User: The target is a 5-formyltetrahydrofolate cyclo-ligase from the Patescibacteria group: MNPEEELLEKLRGANALIGYSPMGDEPDVHGFLIENQIFKPGRSIIADKNISPHDFALSLLRAHADEKVCVLVPGREFDTFGTRHGRGGGWYDRFLKELPQDWIRIGVLSPAQLSEEKLNREPWDEPVDYLLIIEKDDWNIITTNSRKN

The starting minibinder has 94 residues: DFIVFLISAQVHLNMHEKRVRRIKRKAKGRYSGEIEALFKGIAESKALVAEFFEKDAKGLLSEKDIEEAKALLKGYLSTLKKGITALEEKVASD

Predicted structure:
Amino acid sequence: MNPEEELLEKLRGANALIGYSPMGDEPDVHGFLIENQIFKPGRSIIADKNISPHDFALSLLRAHADEKVCVLVPGREFDTFGTRHGRGGGWYDRFLKELPQDWIRIGVLSPAQLSEEKLNREPWDEPVDYLLIIEKDDWNIITTNSRKN
Amino acid sequence: DFIVFLISAQVHLNMHEKRVRRIKRKAKGRYSGEIEALFKGIAESKALVAEFFEKDAKGLLSEKDIEEAKALLKGYLSTLKKGITALEEKVASD
């Protein structure tokens, strides 16, 4: 199964979707979700970075334990191996670290945010499972294989 | 790190191809020569990326070969991006 079919199956099958409010040049995923008929009424949650990553992760674990969950993850830069560098503060790294291993992490980026070179991965950097590259009405998906189990 | 560069190039080429297909639909038969030239350039660049993947896997590329390959592919990607952007603007202004 190609990466696009694989990710779309996971997104459609997920019980909940964790998103983000786009900052700066972060892509808006709304068009991608609509085009691909990915609807989670009452179960699409936007990460609130004013809440500590621990408290937000705990709230999700209480609400969605043992469910299939996909997490949309923004960043400043990603490489093809799933290394993600954020905007600082490490909020997403602390957040992702506390989530169940079987929750799917989807890096969302523009083509300009895809590194041509391998990024340095520190011990605290949490990788993503897929890259969703979006530019206007076009998108591309790759599997990073960073956490294959 | 050449694998990272090649995968990145592949992603950009895939995005360029989708963009040219969208331009072709909006052009409704106009600019067919320019559109075909862009598709040809994309296909040739994809073939070159595939060749570099194979050579890299076989250990056939020196550091100098890799630097030359990166420069060559960057040039093709830049030329394609410029051509696609220019054509997109023409179609949008019709």

Where do they meet?

Expert: Mainly the binder's first helix lies against a target surface comprising Glu4, Thr80, Phe81, Pro111, Leu114 to Lys118, Ile133 to Asn140, and Ile142. All structures and binding effects here are computed, and only experiments could confirm them. Each mutant is compared with its parent, the best design so far.

User: What do Val11Pro and Met15Leu do in that helix?

Expert: The mutant scores far below the parent, with no reliable pose. Val11 had packed against target Leu114, Ile133 and Ile142, and Met15 against Asp138, Trp139 and Asn140. Proline may distort the helix, though either substitution could contribute.

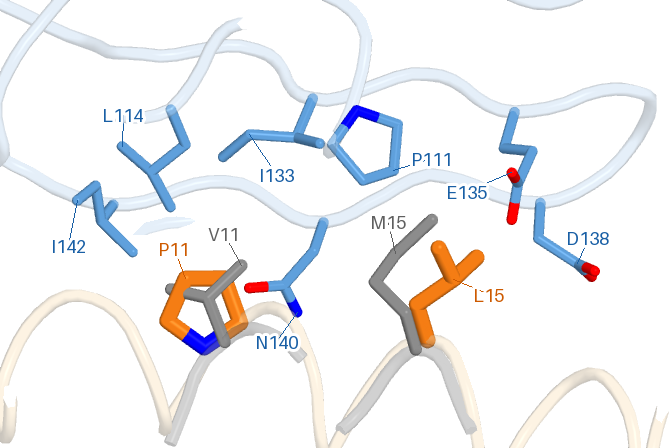
Val11Pro and Met15Leu overlaid on the parent's pose near target Leu114, Ile133 and Asp138, with old side chains gray, new ones orange and target residues blue. These views use one predicted model apiece and draw its polar contacts as dashes; the text counts only contacts that most of the models share.

User: And Ile7Met with Arg22Tyr?

Expert: This pair scores below the parent. Met7 still touches target Thr80, but Tyr22 loses arginine's salt bridge to Asp138 and hydrogen bond to the Asp137 backbone. The missing charge is a plausible cause.

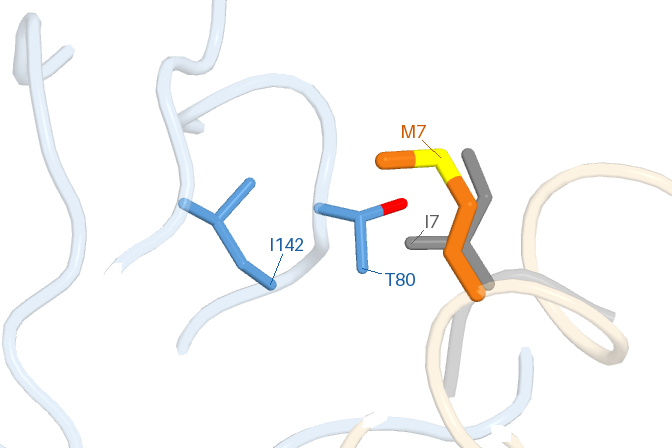
Ile7Met beside target Thr80 and Ile142.

User: How about Val4Lys and Met15Tyr?

Expert: They also score below it. The pose shifts: Lys4 trades valine's packing on target Glu117 and Lys118 for hydrogen bonds to Thr80 and Thr144, while Tyr15 moves to Pro111 and Glu135. Binder Phe5 loses its backbone hydrogen bond with target Glu116, which the new contacts may not offset.

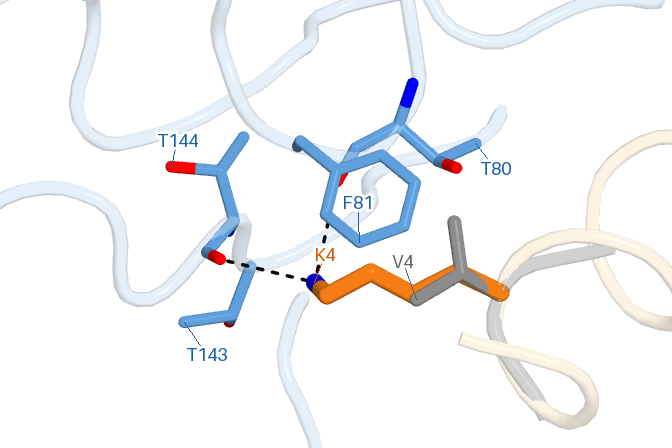
Val4Lys near target Thr80, Phe81 and Thr144, with the parent overlaid on the new pose.

User: Does Ala50Glu, in the second helix, matter?

Expert: It scores level with the parent and is not kept. Neither side chain makes steady contact with the target.

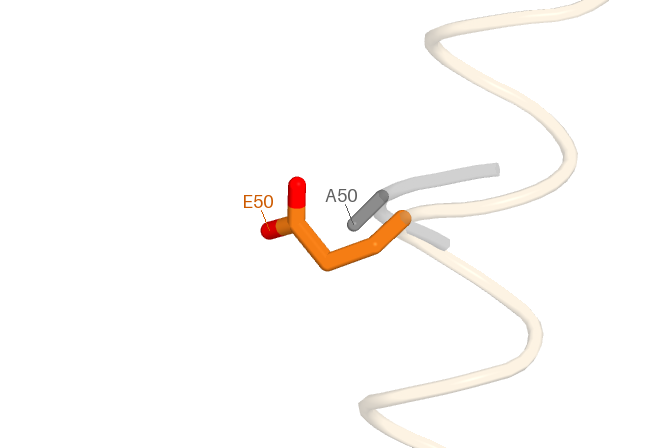
Ala50Glu, with no target residue close enough to draw.

User: What about Val11Trp?

Expert: The score falls far below the parent's, and no dependable pose emerges. Valine's hydrophobic niche among target Leu114, Ile133 and Ile142 is probably too small for tryptophan.

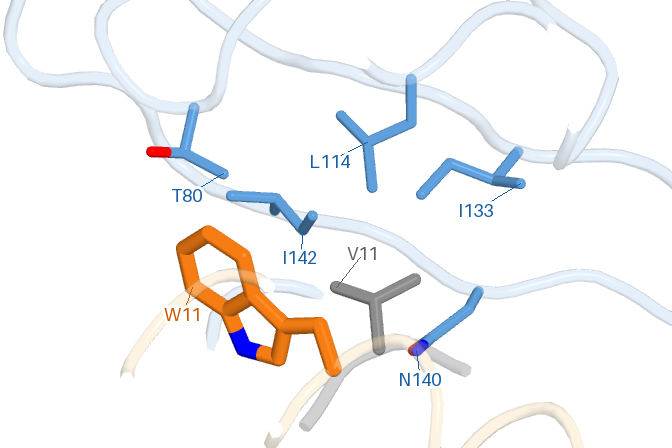
Val11Trp among target Leu114, Ile133 and Ile142.

User: And Ile7Thr with Ile35Val?

Expert: The score is about the same, so the parent stays. Threonine preserves the contact with target Thr80, and position 35, in the second helix, has no steady target contact either way.

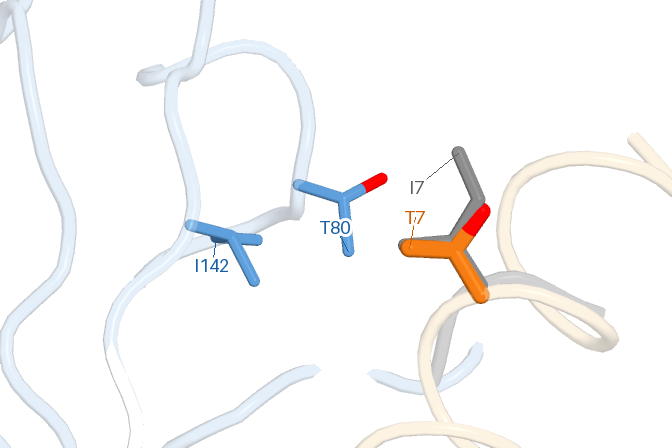
Ile7Thr beside target Thr80 and Ile142.

User: What happens with Ile7Leu and Ser8Ala?

Expert: This mutant scores above the parent and replaces it. Leu7 reaches target Phe81 as well as Thr80, and Ala8 packs against Leu114 and Glu116, which serine only grazed. Added nonpolar contact may explain the gain, although binder Val11 loses touch with target Ile133.

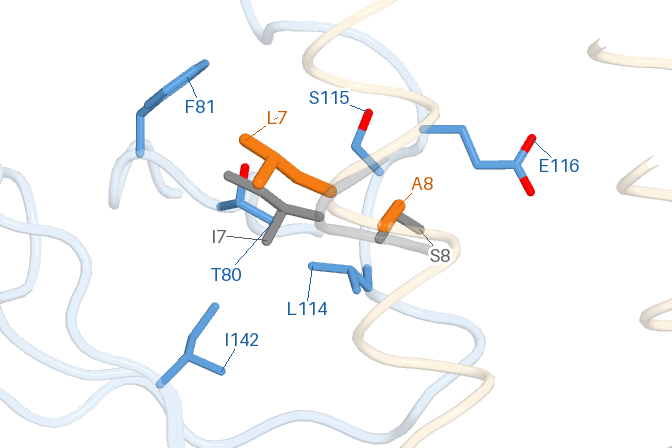
Ile7Leu and Ser8Ala near target Thr80, Phe81, Leu114 and Glu116.

User: How do Asp1Thr and Lys18Leu fare?

Expert: They score far below the new parent, without a credible pose. Asp1, at the binder's tip, hardly touched the target. Lys18 made a salt bridge with target Glu4 and a hydrogen bond to the Trp139 backbone. Leucine's side chain can do neither, making it the likelier cause.

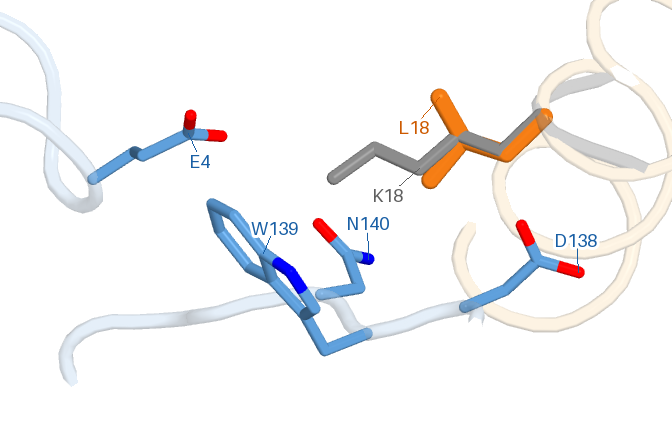
Lys18Leu overlaid on the parent's pose near target Glu4 and Trp139.

User: What does the reversal Ala8Ser do?

Expert: It roughly ties with the parent, so alanine stays. Serine packs against target Leu114 but not Glu116. That small difference points to Leu7 as the main source of the earlier gain.

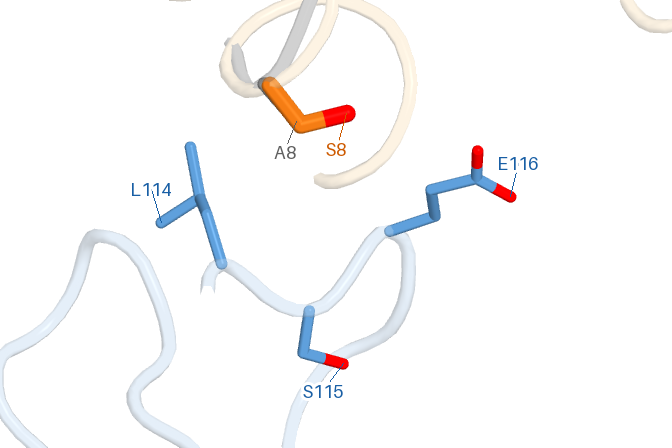
Ala8Ser beside target Leu114, Ser115 and Glu116.

User: And Leu7Phe with Arg19Tyr?

Expert: Together they score below the parent. Tyr19 replaces a positive charge near target Lys136 with a hydrogen bond to it, but Phe7 keeps only Thr80 and loses Phe81. The ring may fit less well than leucine, though neither change is isolated.

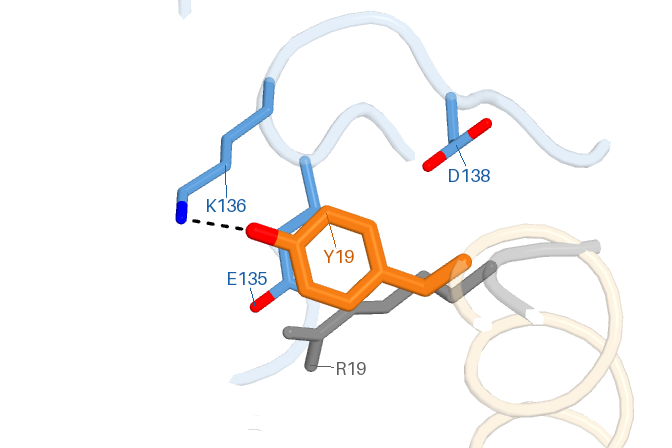
Arg19Tyr near target Glu135, Lys136 and Asp138.

User: What about Phe5Met and Val11Lys?

Expert: The mutant lands far below the parent, and its pose is uncertain. Phe5 had packed against target Glu116, and Val11 against Leu114 and Ile142. Burying a charge in that hydrophobic niche is probably costly, and losing the phenyl ring may add to it.

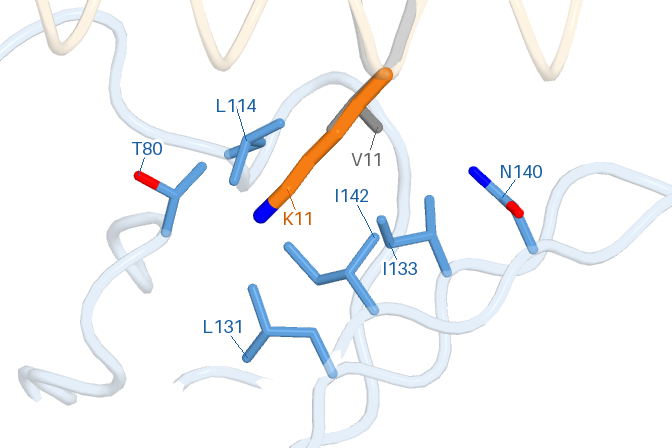
Val11Lys overlaid on the parent's pose near target Leu114, Ile133 and Ile142.

User: How does Met15Phe do?

Expert: It scores about even with the parent and is not adopted. The ring adds target Pro111 and Ile134 to methionine's contacts, but binder Arg22 loses its hold on target Asp137. These effects may cancel.

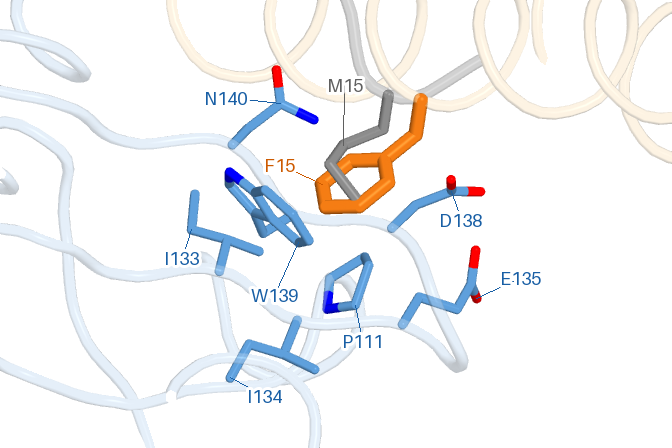
Met15Phe among target Pro111, Ile133, Ile134 and Trp139.

User: And Arg19Val with Lys26Glu?

Expert: These score above the parent, and both carry forward. Val19 packs against target Asp138 and removes the like-charge pairing with Lys136, which may help. Position 26 has no steady target contact, though its share is unknown. Binder His12 gains target Leu114 and binder Lys81 forms a salt bridge with target Glu135, while Arg22 lets go of Asp137.

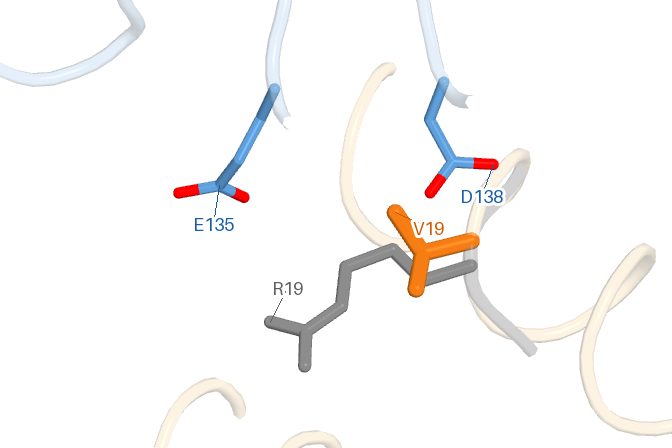
Arg19Val beside target Glu135 and Asp138.

User: What do Leu7Val and Val19Ala do?

Expert: The score hardly moves, and the parent stays. Val7 loses target Phe81 and Ala19 only brushes Asp138, while binder Val11 regains target Ile133. Neither lost contact appears essential here.

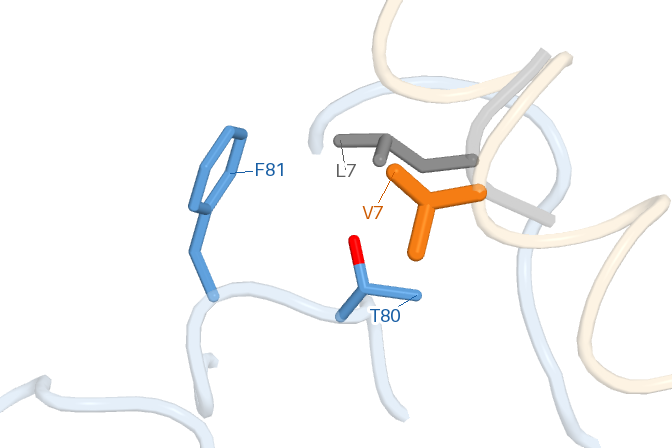
Leu7Val beside target Thr80 and Phe81.

User: How about Lys18Glu?

Expert: That scores far below the parent. Both the salt bridge to target Glu4 and the hydrogen bond to the Trp139 backbone disappear. Glutamate cannot donate that bond and probably repels the acidic surroundings.

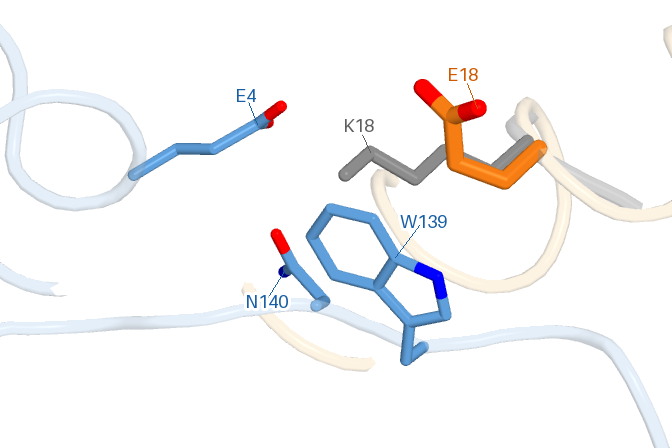
Lys18Glu near target Glu4, Trp139 and Asn140.

User: What does Met15Phe do in this parent?

Expert: Here it scores above the parent and is carried forward. Methionine touched target Ile133, Asp138 and Trp139; phenylalanine adds Pro111, Glu135 and Asn140, and binder Lys18 also reaches Asn140. Arg22 has no Asp137 contacts left to lose, which may be why the broader packing now pays.

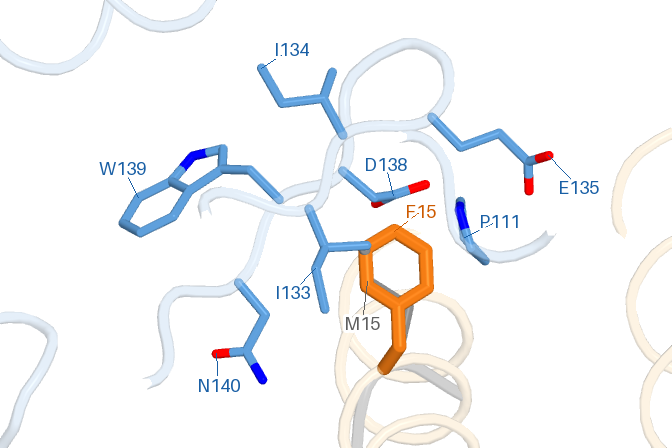
Met15Phe among target Pro111, Ile133, Glu135 and Asn140.

User: And Lys18His with Arg22Gln?

Expert: The pair falls far below the new parent. His18 contacts target Asp137 and Asp138 instead of Glu4, Trp139 and Asn140, and Gln22 has no steady partner. Losing both salt bridges probably outweighs the new hydrogen bonds.

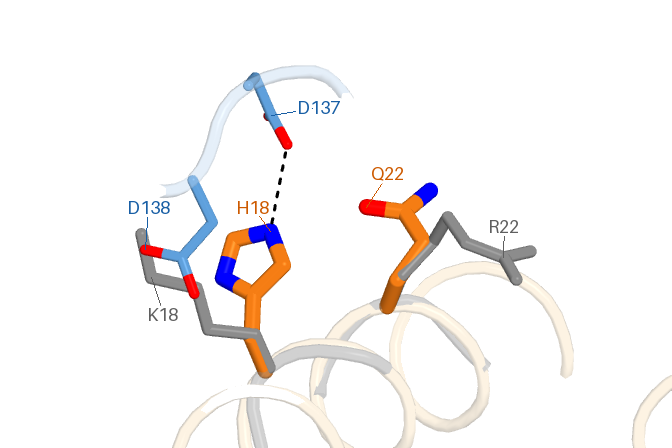
Lys18His and Arg22Gln near target Asp137 and Asp138, with the parent overlaid on the new pose.

User: What about Arg22Tyr alone?

Expert: It scores far below the parent, leaving no trustworthy pose. Arginine packed against target Asp138 and formed a salt bridge with it. Neutral tyrosine cannot replace that pairing, which also fits the earlier losses at this position.

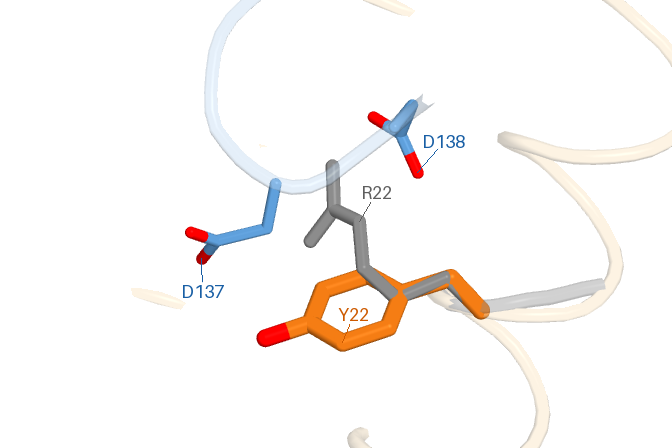
Arg22Tyr overlaid on the parent's pose near target Asp137 and Asp138.

User: Which design is best overall?

Expert: The one carrying Ile7Leu, Ser8Ala, Met15Phe, Arg19Val and Lys26Glu scores far above the start and has a confidently predicted interface.

Its sequence is: DFIVFLLAAQVHLNFHEKVVRRIKREAKGRYSGEIEALFKGIAESKALVAEFFEKDAKGLLSEKDIEEAKALLKGYLSTLKKGITALEEKVASD

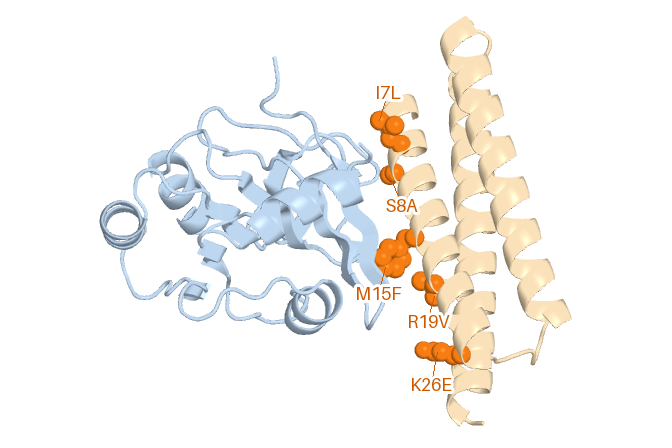
The final complex, with the target pale blue, the binder pale orange and side chains that differ from the start as orange spheres.

User: So what does this target want from a binder?

Expert: The predictions favor a helix with a hydrophobic face followed by positive charges. Binder position 11 suits a compact nonpolar residue such as valine against target Leu114 and Ile142. Phenylalanine at 15 spreads from target Pro111 to Asn140, though its benefit depends on the surrounding sequence. Lys18 pairs with target Glu4 and the Trp139 backbone, and Arg22 with Asp138.

Binder Val4 packs against target Phe81, Glu117 and Lys118, and Phe5 against Glu116, though neither is tested alone. Leucine suits position 7, with some latitude, alanine or serine fits 8, and a small neutral residue fits 19. From the third helix, binder Lys74, Lys81 and Glu88 add modelled salt bridges to target Glu116, Glu135 and Lys136.

The predictions argue against bulk at 11, probably proline or charge there too, and against giving up the positive charge at 18 or 22.